The target is a thioredoxin family protein from Sutterella, and the binder is an antibody Fv.

Target sequence: MSDSRAILELTRRIASGSPVFLFFSGSWCGACRAMKPLFLSAAKNHSARAEFAVADIEEATYLAADCGVSSLPAIVFFKGGEDVDMLAGRFAAGELEAFITRMLA

Starting antibody, heavy chain (H:) and light chain (L:): VH: EVQLVESGGGLVKPGGSLRLSCAASGFTISDYWMSWVRQTPEKRLEWVATIGYLKGRTYFPDSVQGRFTISRDNAKNSLYLQMNSLRAEDTAVYYCARDGLRGYGGGLDSWGQGTTVTVSS VL: DIVMTQTPLSLSVTPGQPASISCKSSQSLLNGFGLNNLNWYLQKPGQSPQLLIYLASKRASGVPDRFSGSGSGTDFTLKISRVEAEDVGVYYCLQSLGQRLTFGGGTKVEIK

Every structure and every binding outcome below is a computed estimate, not a measurement, and would need experiments to confirm it.

The first candidate combined H:Trp33→Tyr in CDR-H1 with H:Lys55→Tyr in CDR-H2 (antibody residues are numbered sequentially along each chain; residues without a prefix belong to the target). Relative to the parent, meaning the best design so far, the pair was predicted to make a better binder, so it became the new parent. H:Trp33 had packed against Tyr62 and Asp66; H:Tyr33 kept the Tyr62 contact and hydrogen-bonded to Asp66. H:Lys55 had formed salt bridges with Glu82 and Asp83. H:Tyr55 gave those up, but packed against Asp66 and Glu82 and hydrogen-bonded to both the backbone and the side chain of Asp83. H:Leu54 lost its packing on Ile14. A likely reason is that tyrosine offers an aromatic ring and a polar hydroxyl together, though the two replacements were never separated.

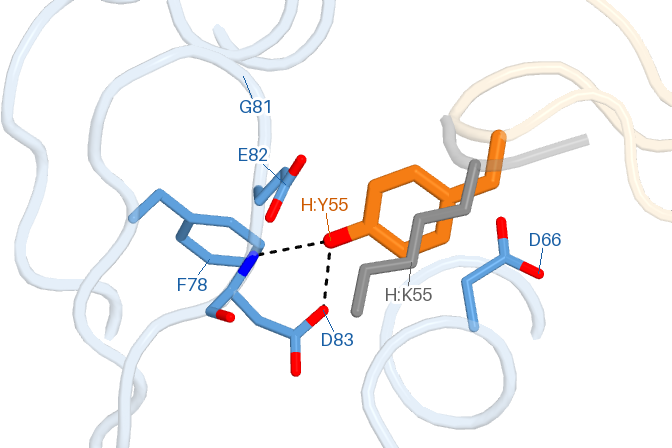
Close-up of H:Lys55→Tyr, with the old side chain in gray, the new one in orange and target residues Asp66, Phe78, Gly81, Glu82 and Asp83 in blue. Dashes in these pictures mark polar contacts in a single prediction; some don't hold up in repeat predictions, and the text doesn't count them.

The next candidate carried H:Leu54→Met in CDR-H2, H:Arg98→Tyr in CDR-H3 and L:Lys58→Tyr in CDR-L2. In silico, its affinity declined sharply relative to the parent, which stayed in place. In the parent, H:Leu54 packed against Asp66, H:Arg98 had no lasting contact with the target, and L:Lys58 formed a salt bridge with Glu58. The model could not place the new complex reliably, so there were no replacement contacts to read. One plausible contributor is that neutral tyrosine cannot form the salt bridge lysine made with Glu58.

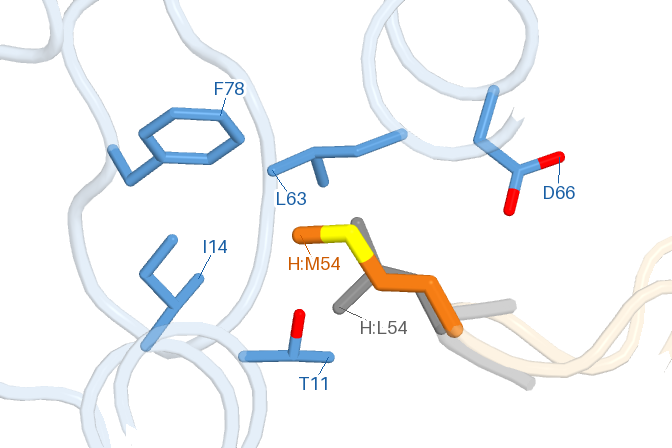
Close-up of H:Leu54→Met, with target residues Thr11, Ile14, Leu63, Asp66 and Phe78.

Another candidate brought together H:Tyr32→Met in CDR-H1, H:Leu54→Glu in CDR-H2 and H:Asp99→Trp in CDR-H3. With these three, the binder was predicted to hold the target far less tightly, and the parent was unchanged. H:Tyr32 had made no steady contact, H:Leu54 had packed on Asp66, and H:Asp99 had both packed against Tyr62 and hydrogen-bonded to it. Again the modelled complex was too uncertain to show what took their place. H:Glu54 would have put a negative charge close to Asp66, which is also negative, and that may have hurt.

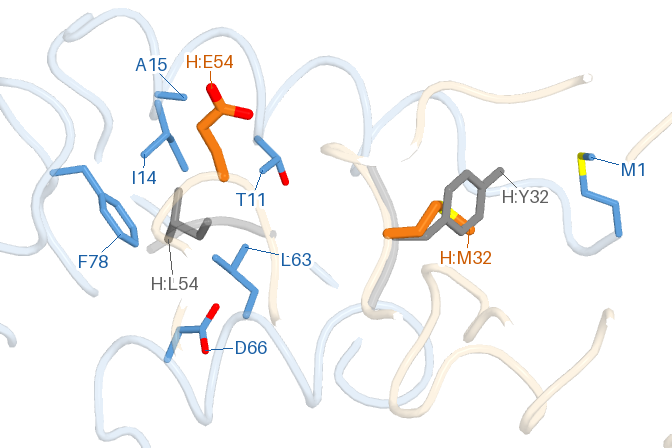
Close-up of H:Leu54→Glu and H:Tyr32→Met, the variant laid onto the earlier design's pose, with target residues Met1, Thr11, Ile14, Ala15, Leu63, Asp66 and Phe78.

Then came H:Tyr33→Trp in CDR-H1, H:Tyr53→Gly in CDR-H2 and H:Arg102→Asp in CDR-H3. Relative to the parent, this candidate was predicted to be a better binder, and it took over as parent. H:Trp33 still packed on Tyr62 but lost the hydrogen bond to Asp66. H:Tyr53 had packed on Thr11, whereas H:Gly53 made only slight contact with Asp66. H:Arg102 had packed on Leu8 and hydrogen-bonded to Thr11; H:Asp102 packed on Ser4 instead. Nearby, H:Leu54 gained packing on Ile14 and Ala15 and a backbone hydrogen bond to Asp66, while the backbones of H:Gly103 and H:Gly106 lost hydrogen bonds to Thr61 and Tyr62. The added hydrophobic contact at H:Leu54 may have helped, but no single replacement can be credited.

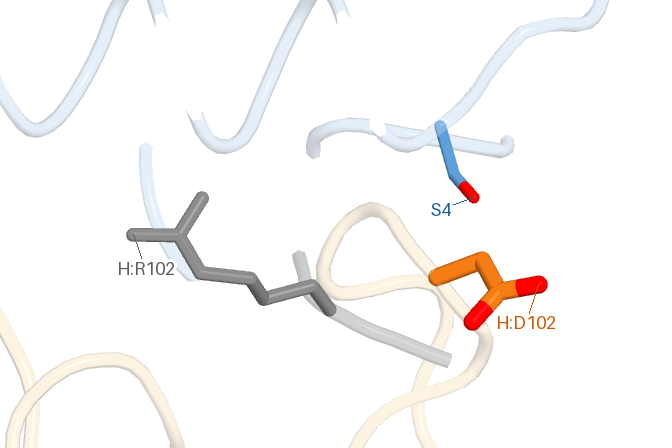
Close-up of H:Arg102→Asp, the old binder laid onto the new pose, with target residue Ser4.

The following candidate paired H:Gly103→Val in CDR-H3 with L:Phe33→Ala in CDR-L1. In silico, affinity fell far below the parent's, so the parent stayed. H:Gly103 had no steady contact to lose. L:Phe33 had a great deal: it packed against Ile57, Ala64, Val69, Ser70, Ser71 and Leu72, and its backbone hydrogen-bonded to Trp28. No trustworthy pose emerged for the variant. Alanine is much smaller than phenylalanine and would probably have left most of that surface uncovered, although the valine was present too.

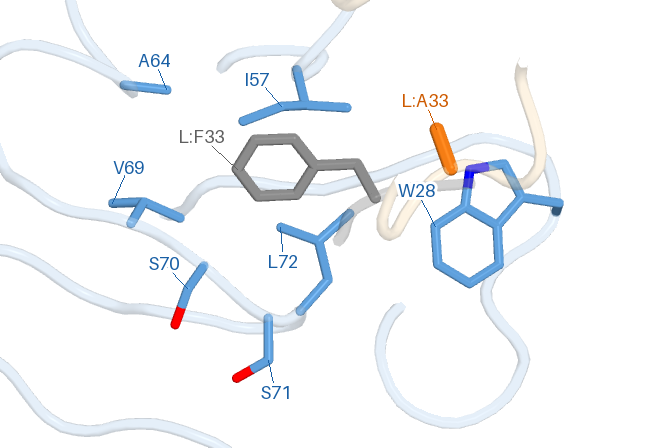
Close-up of L:Phe33→Ala, with target residues Trp28, Ile57, Ala64, Val69, Ser70, Ser71 and Leu72.

Next up were H:Asp99→Asn and H:Gly105→Met, both in CDR-H3, with L:Gly34→Lys in CDR-L1. With this set, the binder was predicted to hold the target more tightly, and it became the parent. H:Asn99 kept packing on Tyr62 but lost the hydrogen bond H:Asp99 had made there. H:Gly105 had only grazed Glu58; H:Met105 gained a hydrogen bond to Tyr62 through its backbone. L:Lys34 packed against Trp28, where glycine had made no steady contact. H:Gly100 also gained a backbone hydrogen bond to Tyr62, and H:Leu101 began packing on Ser4 and Leu8. In exchange, L:Leu35 lost Trp28 and L:Leu55 lost Glu58. The wider CDR-H3 contact may have outweighed those losses, but the three replacements were not tested apart.

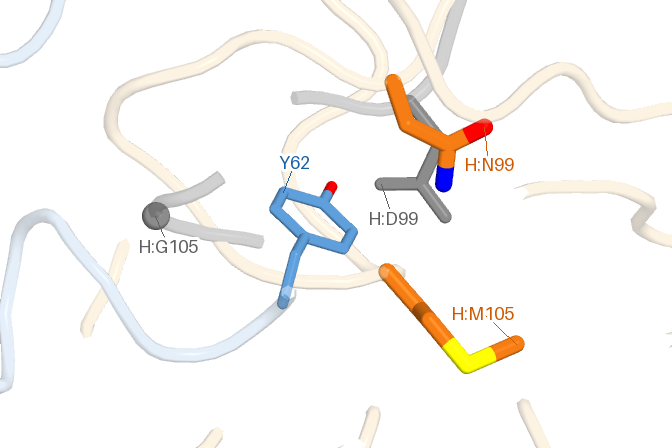
Close-up of H:Gly105→Met and H:Asp99→Asn, the old binder laid onto the new pose, with target residue Tyr62.

The candidate after that held H:Gly52→Ala in CDR-H2 plus L:Gly98→Asn and L:Leu101→Tyr in CDR-L3. Relative to the parent, it was predicted to be a poorer binder, and it was not carried forward. Position H:52 made slight contact with Asp66 before and after, and neither light-chain position touched the target steadily in either design. The changes appeared elsewhere. H:Trp33 gained packing on Ala65 and Asp66, and H:Tyr55 gained packing on Asp83, but H:Leu54 lost Leu63 and Phe78, and the backbone of H:Gly103 lost its hydrogen bond to Tyr62. The lost hydrophobic contacts at H:Leu54 are a reasonable suspect, not a proven cause.

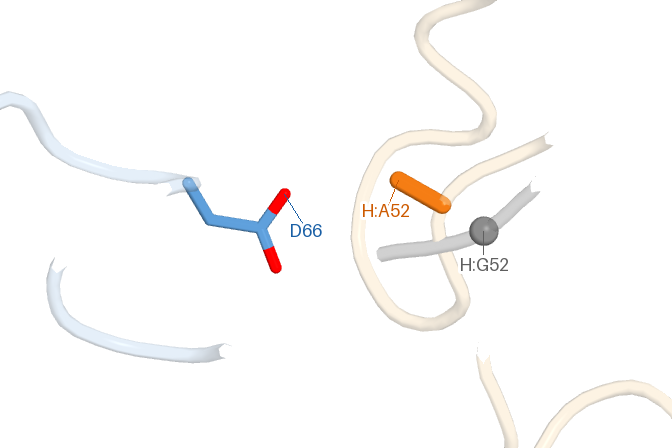
Close-up of H:Gly52→Ala, with target residue Asp66.

Another triple used H:Asp31→Glu in CDR-H1, H:Tyr55→Ser in CDR-H2 and L:Lys34→Gly in CDR-L1. In silico, its affinity dropped well below the parent's, and the parent was retained. H:Glu31 kept the salt bridge to Arg12 and packed on it, but lost the packing on Leu8. H:Ser55 packed on Asp66 and hydrogen-bonded to it through both backbone and side chain, yet lost every contact H:Tyr55 had made with Glu82 and Asp83. L:Gly34 no longer reached Trp28. H:Trp33 gained contacts with Ala65 and Asp66, while H:Leu54 lost Leu63, H:Gly100 lost its backbone hydrogen bond to Tyr62, and H:Leu101 lost Ser4. Serine's small side chain probably could not cover what tyrosine had covered.

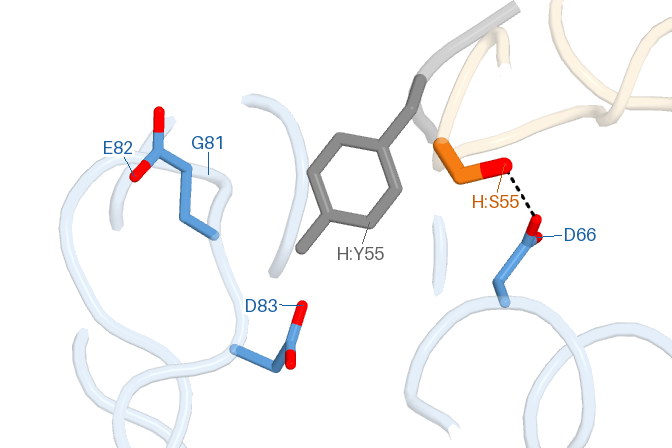
Close-up of H:Tyr55→Ser, with target residues Asp66, Gly81, Glu82 and Asp83.

A related candidate kept two of those ideas: H:Gly53→Tyr and H:Tyr55→Ser in CDR-H2, with L:Lys34→Gly in CDR-L1. With these, the binder was predicted to hold the target far less tightly, and the parent stood. H:Tyr53 packed on Thr11, a contact glycine had lacked. H:Ser55 kept only a hydrogen bond to Asp66, so Glu82 and Asp83 were lost again, and L:Gly34 again lost Trp28. H:Trp33 gained packing on Ala65 and Asp66. The new Thr11 contact evidently did not make up for the rest. Since H:Ser55 and L:Gly34 travelled together both times, their effects remain tangled.

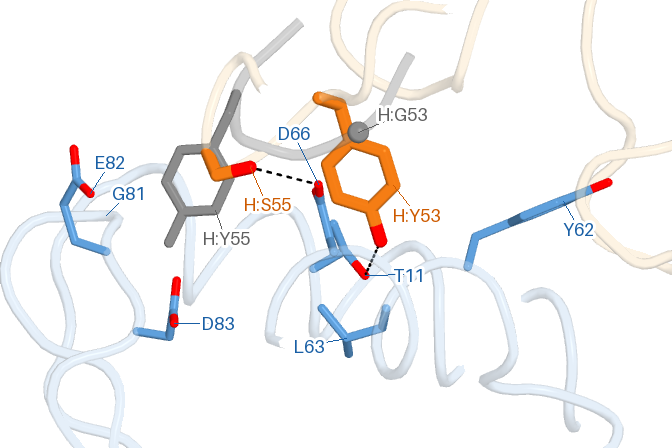
Close-up of H:Tyr55→Ser and H:Gly53→Tyr, with target residues Thr11, Tyr62, Leu63, Asp66, Gly81, Glu82 and Asp83.

The next design had H:Gly52→Asn and H:Leu54→Phe in CDR-H2, and L:Phe33→Lys in CDR-L1. Relative to the parent, it was predicted to be a much poorer binder, and it was dropped. H:Gly52 had barely met Asp66. H:Leu54 had packed against Ile14, Ala15, Leu63 and Phe78, with a backbone hydrogen bond to Asp66, and L:Phe33 still covered its broad patch from Ile57 to Leu72. The new complex could not be modelled with confidence. Lysine's positive charge looks like a poor match for the largely nonpolar surface that phenylalanine had covered.

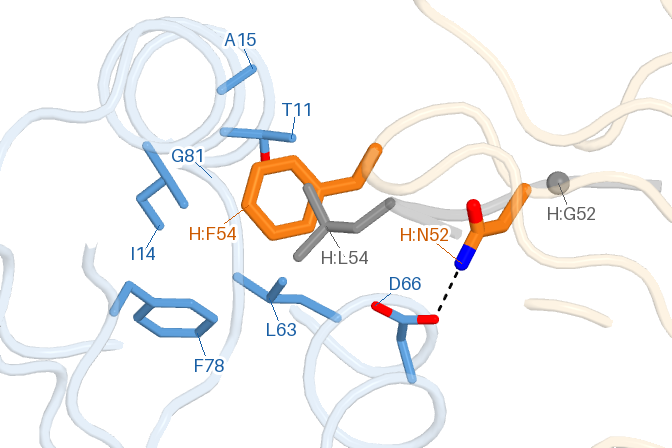
Close-up of H:Leu54→Phe and H:Gly52→Asn, with target residues Thr11, Ile14, Ala15, Leu63, Asp66, Phe78 and Gly81.

A double followed, H:Leu54→Val in CDR-H2 and H:Leu101→Gln in CDR-H3. In silico, affinity declined steeply relative to the parent, which was kept. H:Leu54 had the same hydrophobic neighbors as before, and H:Leu101 had packed on Ser4 and Leu8. No dependable pose was available for the variant. Glutamine is more polar than leucine, so it was probably a weaker partner for Leu8, but the share owed to valine is unknown.

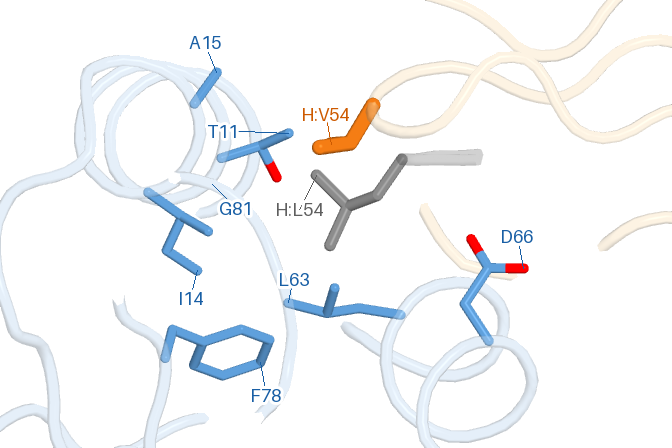
Close-up of H:Leu54→Val, with target residues Thr11, Ile14, Ala15, Leu63, Asp66, Phe78 and Gly81.

Attention then moved to H:Asn99→Gln and H:Met105→Tyr in CDR-H3, with L:Lys34→Gly in CDR-L1. With this combination, the binder was predicted to hold the target far less tightly, and the parent remained. H:Gln99 still packed on Tyr62. H:Tyr105 packed on Thr61 and Tyr62 but lost the backbone hydrogen bond H:Met105 had made to Tyr62. L:Gly34 lost Trp28, though L:Leu35 picked it up, and H:Tyr104 gained packing on Glu58 and Glu59. Against that, H:Gly100 lost its backbone hydrogen bond to Tyr62, and H:Leu101 lost both Ser4 and Leu8. The loss of H:Leu101's packing may have mattered most, but the contacts do not settle it.

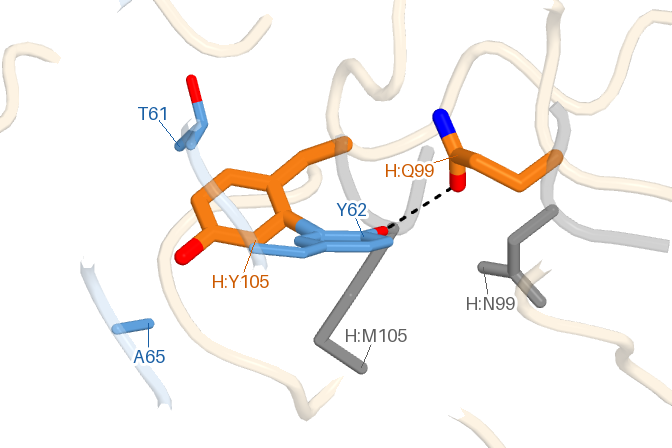
Close-up of H:Met105→Tyr and H:Asn99→Gln, with target residues Thr61, Tyr62 and Ala65.

The next candidate joined H:Asp31→Glu in CDR-H1, H:Arg57→Gly in CDR-H2 and L:Lys34→His in CDR-L1. Relative to the parent, it was predicted to be a far poorer binder, so nothing was carried forward. In the parent, H:Asp31 packed on Leu8 and formed a salt bridge with Arg12, the side chain of H:Arg57 hydrogen-bonded to the backbone of Asp66, and L:Lys34 packed on Trp28. The variant's pose was too uncertain to interpret. Glycine has no side chain with which to replace arginine's hydrogen bond, which may be part of the story.

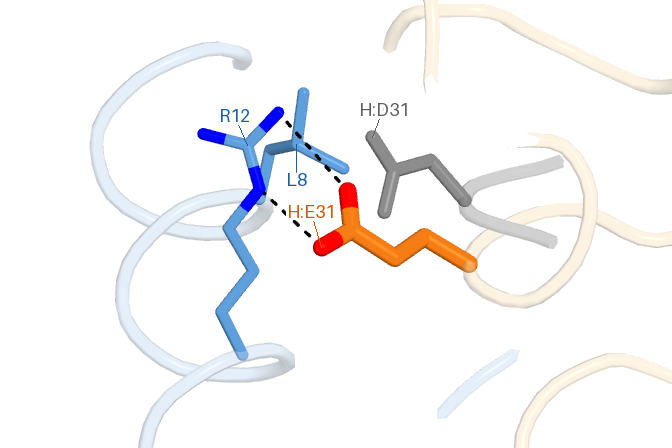
Close-up of H:Asp31→Glu, with target residues Leu8 and Arg12.

Another set comprised H:Gly103→Tyr in CDR-H3, L:Asn31→Asp in CDR-L1 and L:Leu101→Tyr in CDR-L3. In silico, its affinity improved over the parent's, and it became the new parent. The altered positions explain little: H:Tyr103 only grazed Tyr62, losing the backbone hydrogen bond glycine had made, and the two light-chain positions had no steady target contact before or after. The gains lay nearby. H:Asn99 now hydrogen-bonded to Tyr62, while H:Tyr104 and L:Leu55 packed on Glu58; H:Leu101 lost Ser4. Which replacement drove this is unresolved. L:Tyr101 had also appeared in an earlier, weaker-predicted candidate, so it does not guarantee a gain.

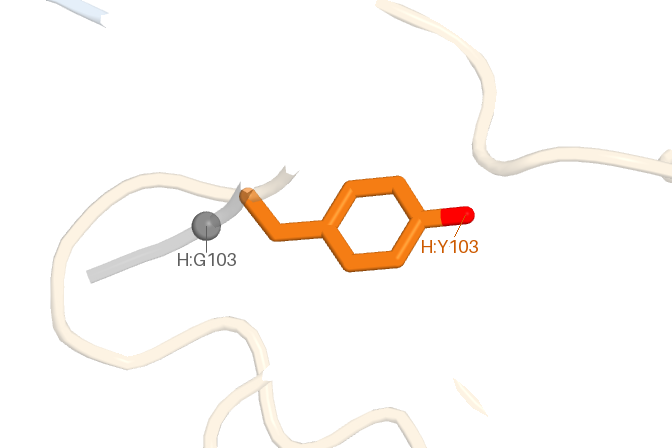
Close-up of H:Gly103→Tyr, with no target residue close enough to be drawn.

Next, H:Asp31→Leu in CDR-H1 was combined with H:Asp102→Ser and H:Tyr104→Asn in CDR-H3. With these, the binder was predicted to hold the target much less tightly, and the parent stayed. H:Leu31 packed on Leu8 and Arg12 but, being uncharged, could not keep the salt bridge to Arg12. H:Ser102 lost the hydrogen bond H:Asp102 had made to Ser4 and only brushed Glu58. H:Asn104 lost the packing on Glu58 and kept just a trace of contact with Thr61. H:Trp33 gained Ala65 and Asp66, but H:Leu54 lost Ile14, Asp66 and Phe78. Several contacts weakened at once, so the blame cannot be divided.

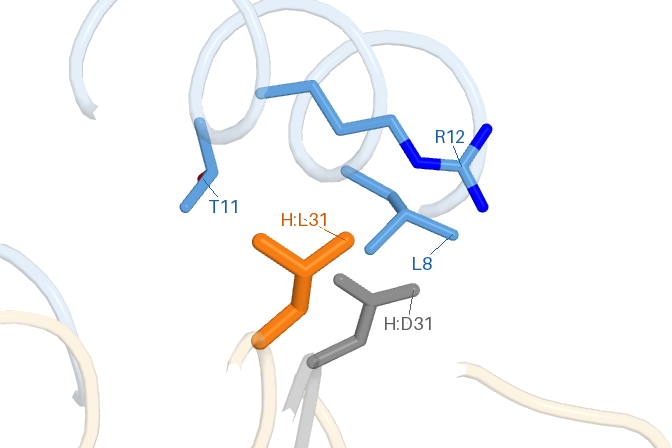
Close-up of H:Asp31→Leu, with target residues Leu8, Thr11 and Arg12.

The following pair was H:Tyr104→Trp in CDR-H3 and L:Gly32→Glu in CDR-L1. Relative to the parent, it was predicted to be a poorer binder, and it was set aside. On contacts alone that is surprising. H:Trp104 kept Glu58 and Thr61, added Ile57 and gained a backbone hydrogen bond to Tyr62. L:Glu32 packed on Ser70, where glycine had only skimmed Ser70 and Ser71, and H:Gly106 gained a backbone hydrogen bond to Tyr62. The contacts do not explain the decline.

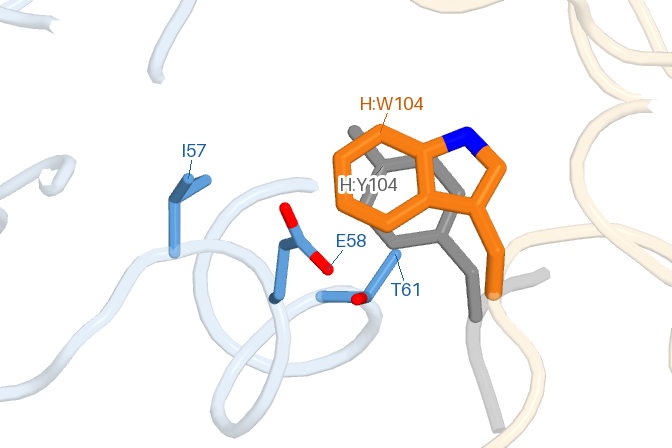
Close-up of H:Tyr104→Trp, with target residues Ile57, Glu58 and Thr61.

Then H:Gly52→Gln and H:Gly53→Pro in CDR-H2 were tried with H:Leu101→His in CDR-H3. In silico, affinity fell far below the parent's, and the parent was kept. Both glycines had made only slight contact with Asp66, while H:Leu101 had packed on Leu8 and Tyr62. The variant's complex was not modelled reliably. Histidine is more polar than leucine and probably suited Leu8 less well, but the two glycine replacements could have contributed as much.

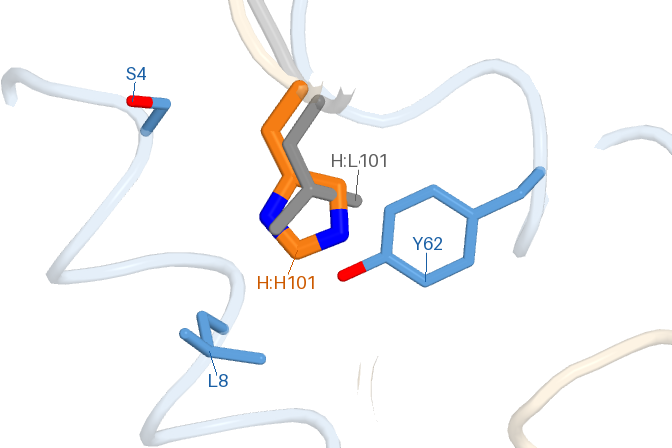
Close-up of H:Leu101→His, with target residues Ser4, Leu8 and Tyr62.

The overall best was therefore the candidate that introduced H:Tyr103, L:Asp31 and L:Tyr101, on top of the earlier accepted changes. Its predicted affinity was far better than the starting antibody's.

Best design: VH: EVQLVESGGGLVKPGGSLRLSCAASGFTISDYWMSWVRQTPEKRLEWVATIGGLYGRTYFPDSVQGRFTISRDNAKNSLYLQMNSLRAEDTAVYYCARNGLDYYMGGLDSWGQGTTVTVSS VL: DIVMTQTPLSLSVTPGQPASISCKSSQSLLDGFKLNNLNWYLQKPGQSPQLLIYLASKRASGVPDRFSGSGSGTDFTLKISRVEAEDVGVYYCLQSLGQRYTFGGGTKVEIK

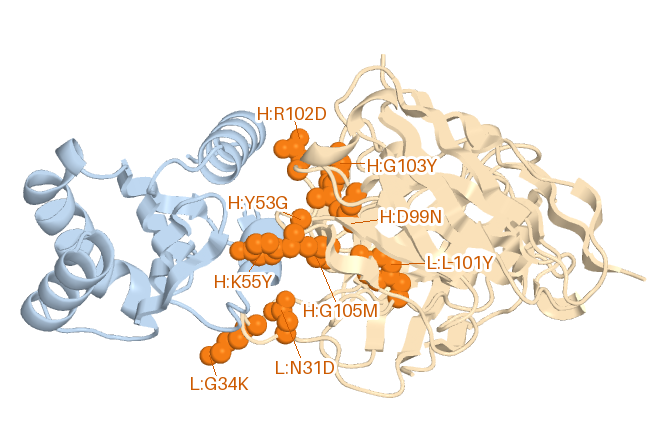
The whole final complex, with the target in pale blue, the binder in pale orange and the side chains that differ from the start as orange spheres.

As for what this target wants, the predictions favored a hydrophobic anchor at H:54, set among Ile14, Ala15, Leu63 and Phe78. Leucine was the residue to keep: methionine, glutamate, phenylalanine and valine all sat in much weaker candidates, always with other changes. L:Phe33 was the light-chain counterpart, where a large aromatic suited the patch from Ile57 to Leu72 and alanine or lysine coincided with large losses. H:Leu101 similarly favored a nonpolar side chain near Leu8, over glutamine or histidine.

Around these anchors, polar and charged partners appeared useful. Tyrosine at H:55 reached Glu82 and Asp83, while serine did not. Aspartate at H:31 paired with Arg12; glutamate kept that salt bridge in one model yet still came with poor outcomes, so charge alone was not enough. H:Arg57 and L:Lys58 were also worth keeping, for Asp66 and Glu58 respectively, though each was changed only once and in company. Facing Tyr62, either tryptophan or tyrosine worked at H:33, and asparagine at H:99 was favored over glutamine or tryptophan in the combinations tried.

Some lessons are looser. H:52 was best left as glycine, and glycine was also favored at H:53. Tyrosine at H:104 did better than asparagine or tryptophan, and lysine at L:34 better than glycine or histidine, but always in mixed company. At H:103, valine accompanied a large loss and tyrosine a gain, so size there is no guide. The main things to avoid, on these predictions, are shrinking or charging the hydrophobic anchors and giving up the contacts with Arg12, Glu82 and Asp83. More contacts did not always mean a better predicted binder.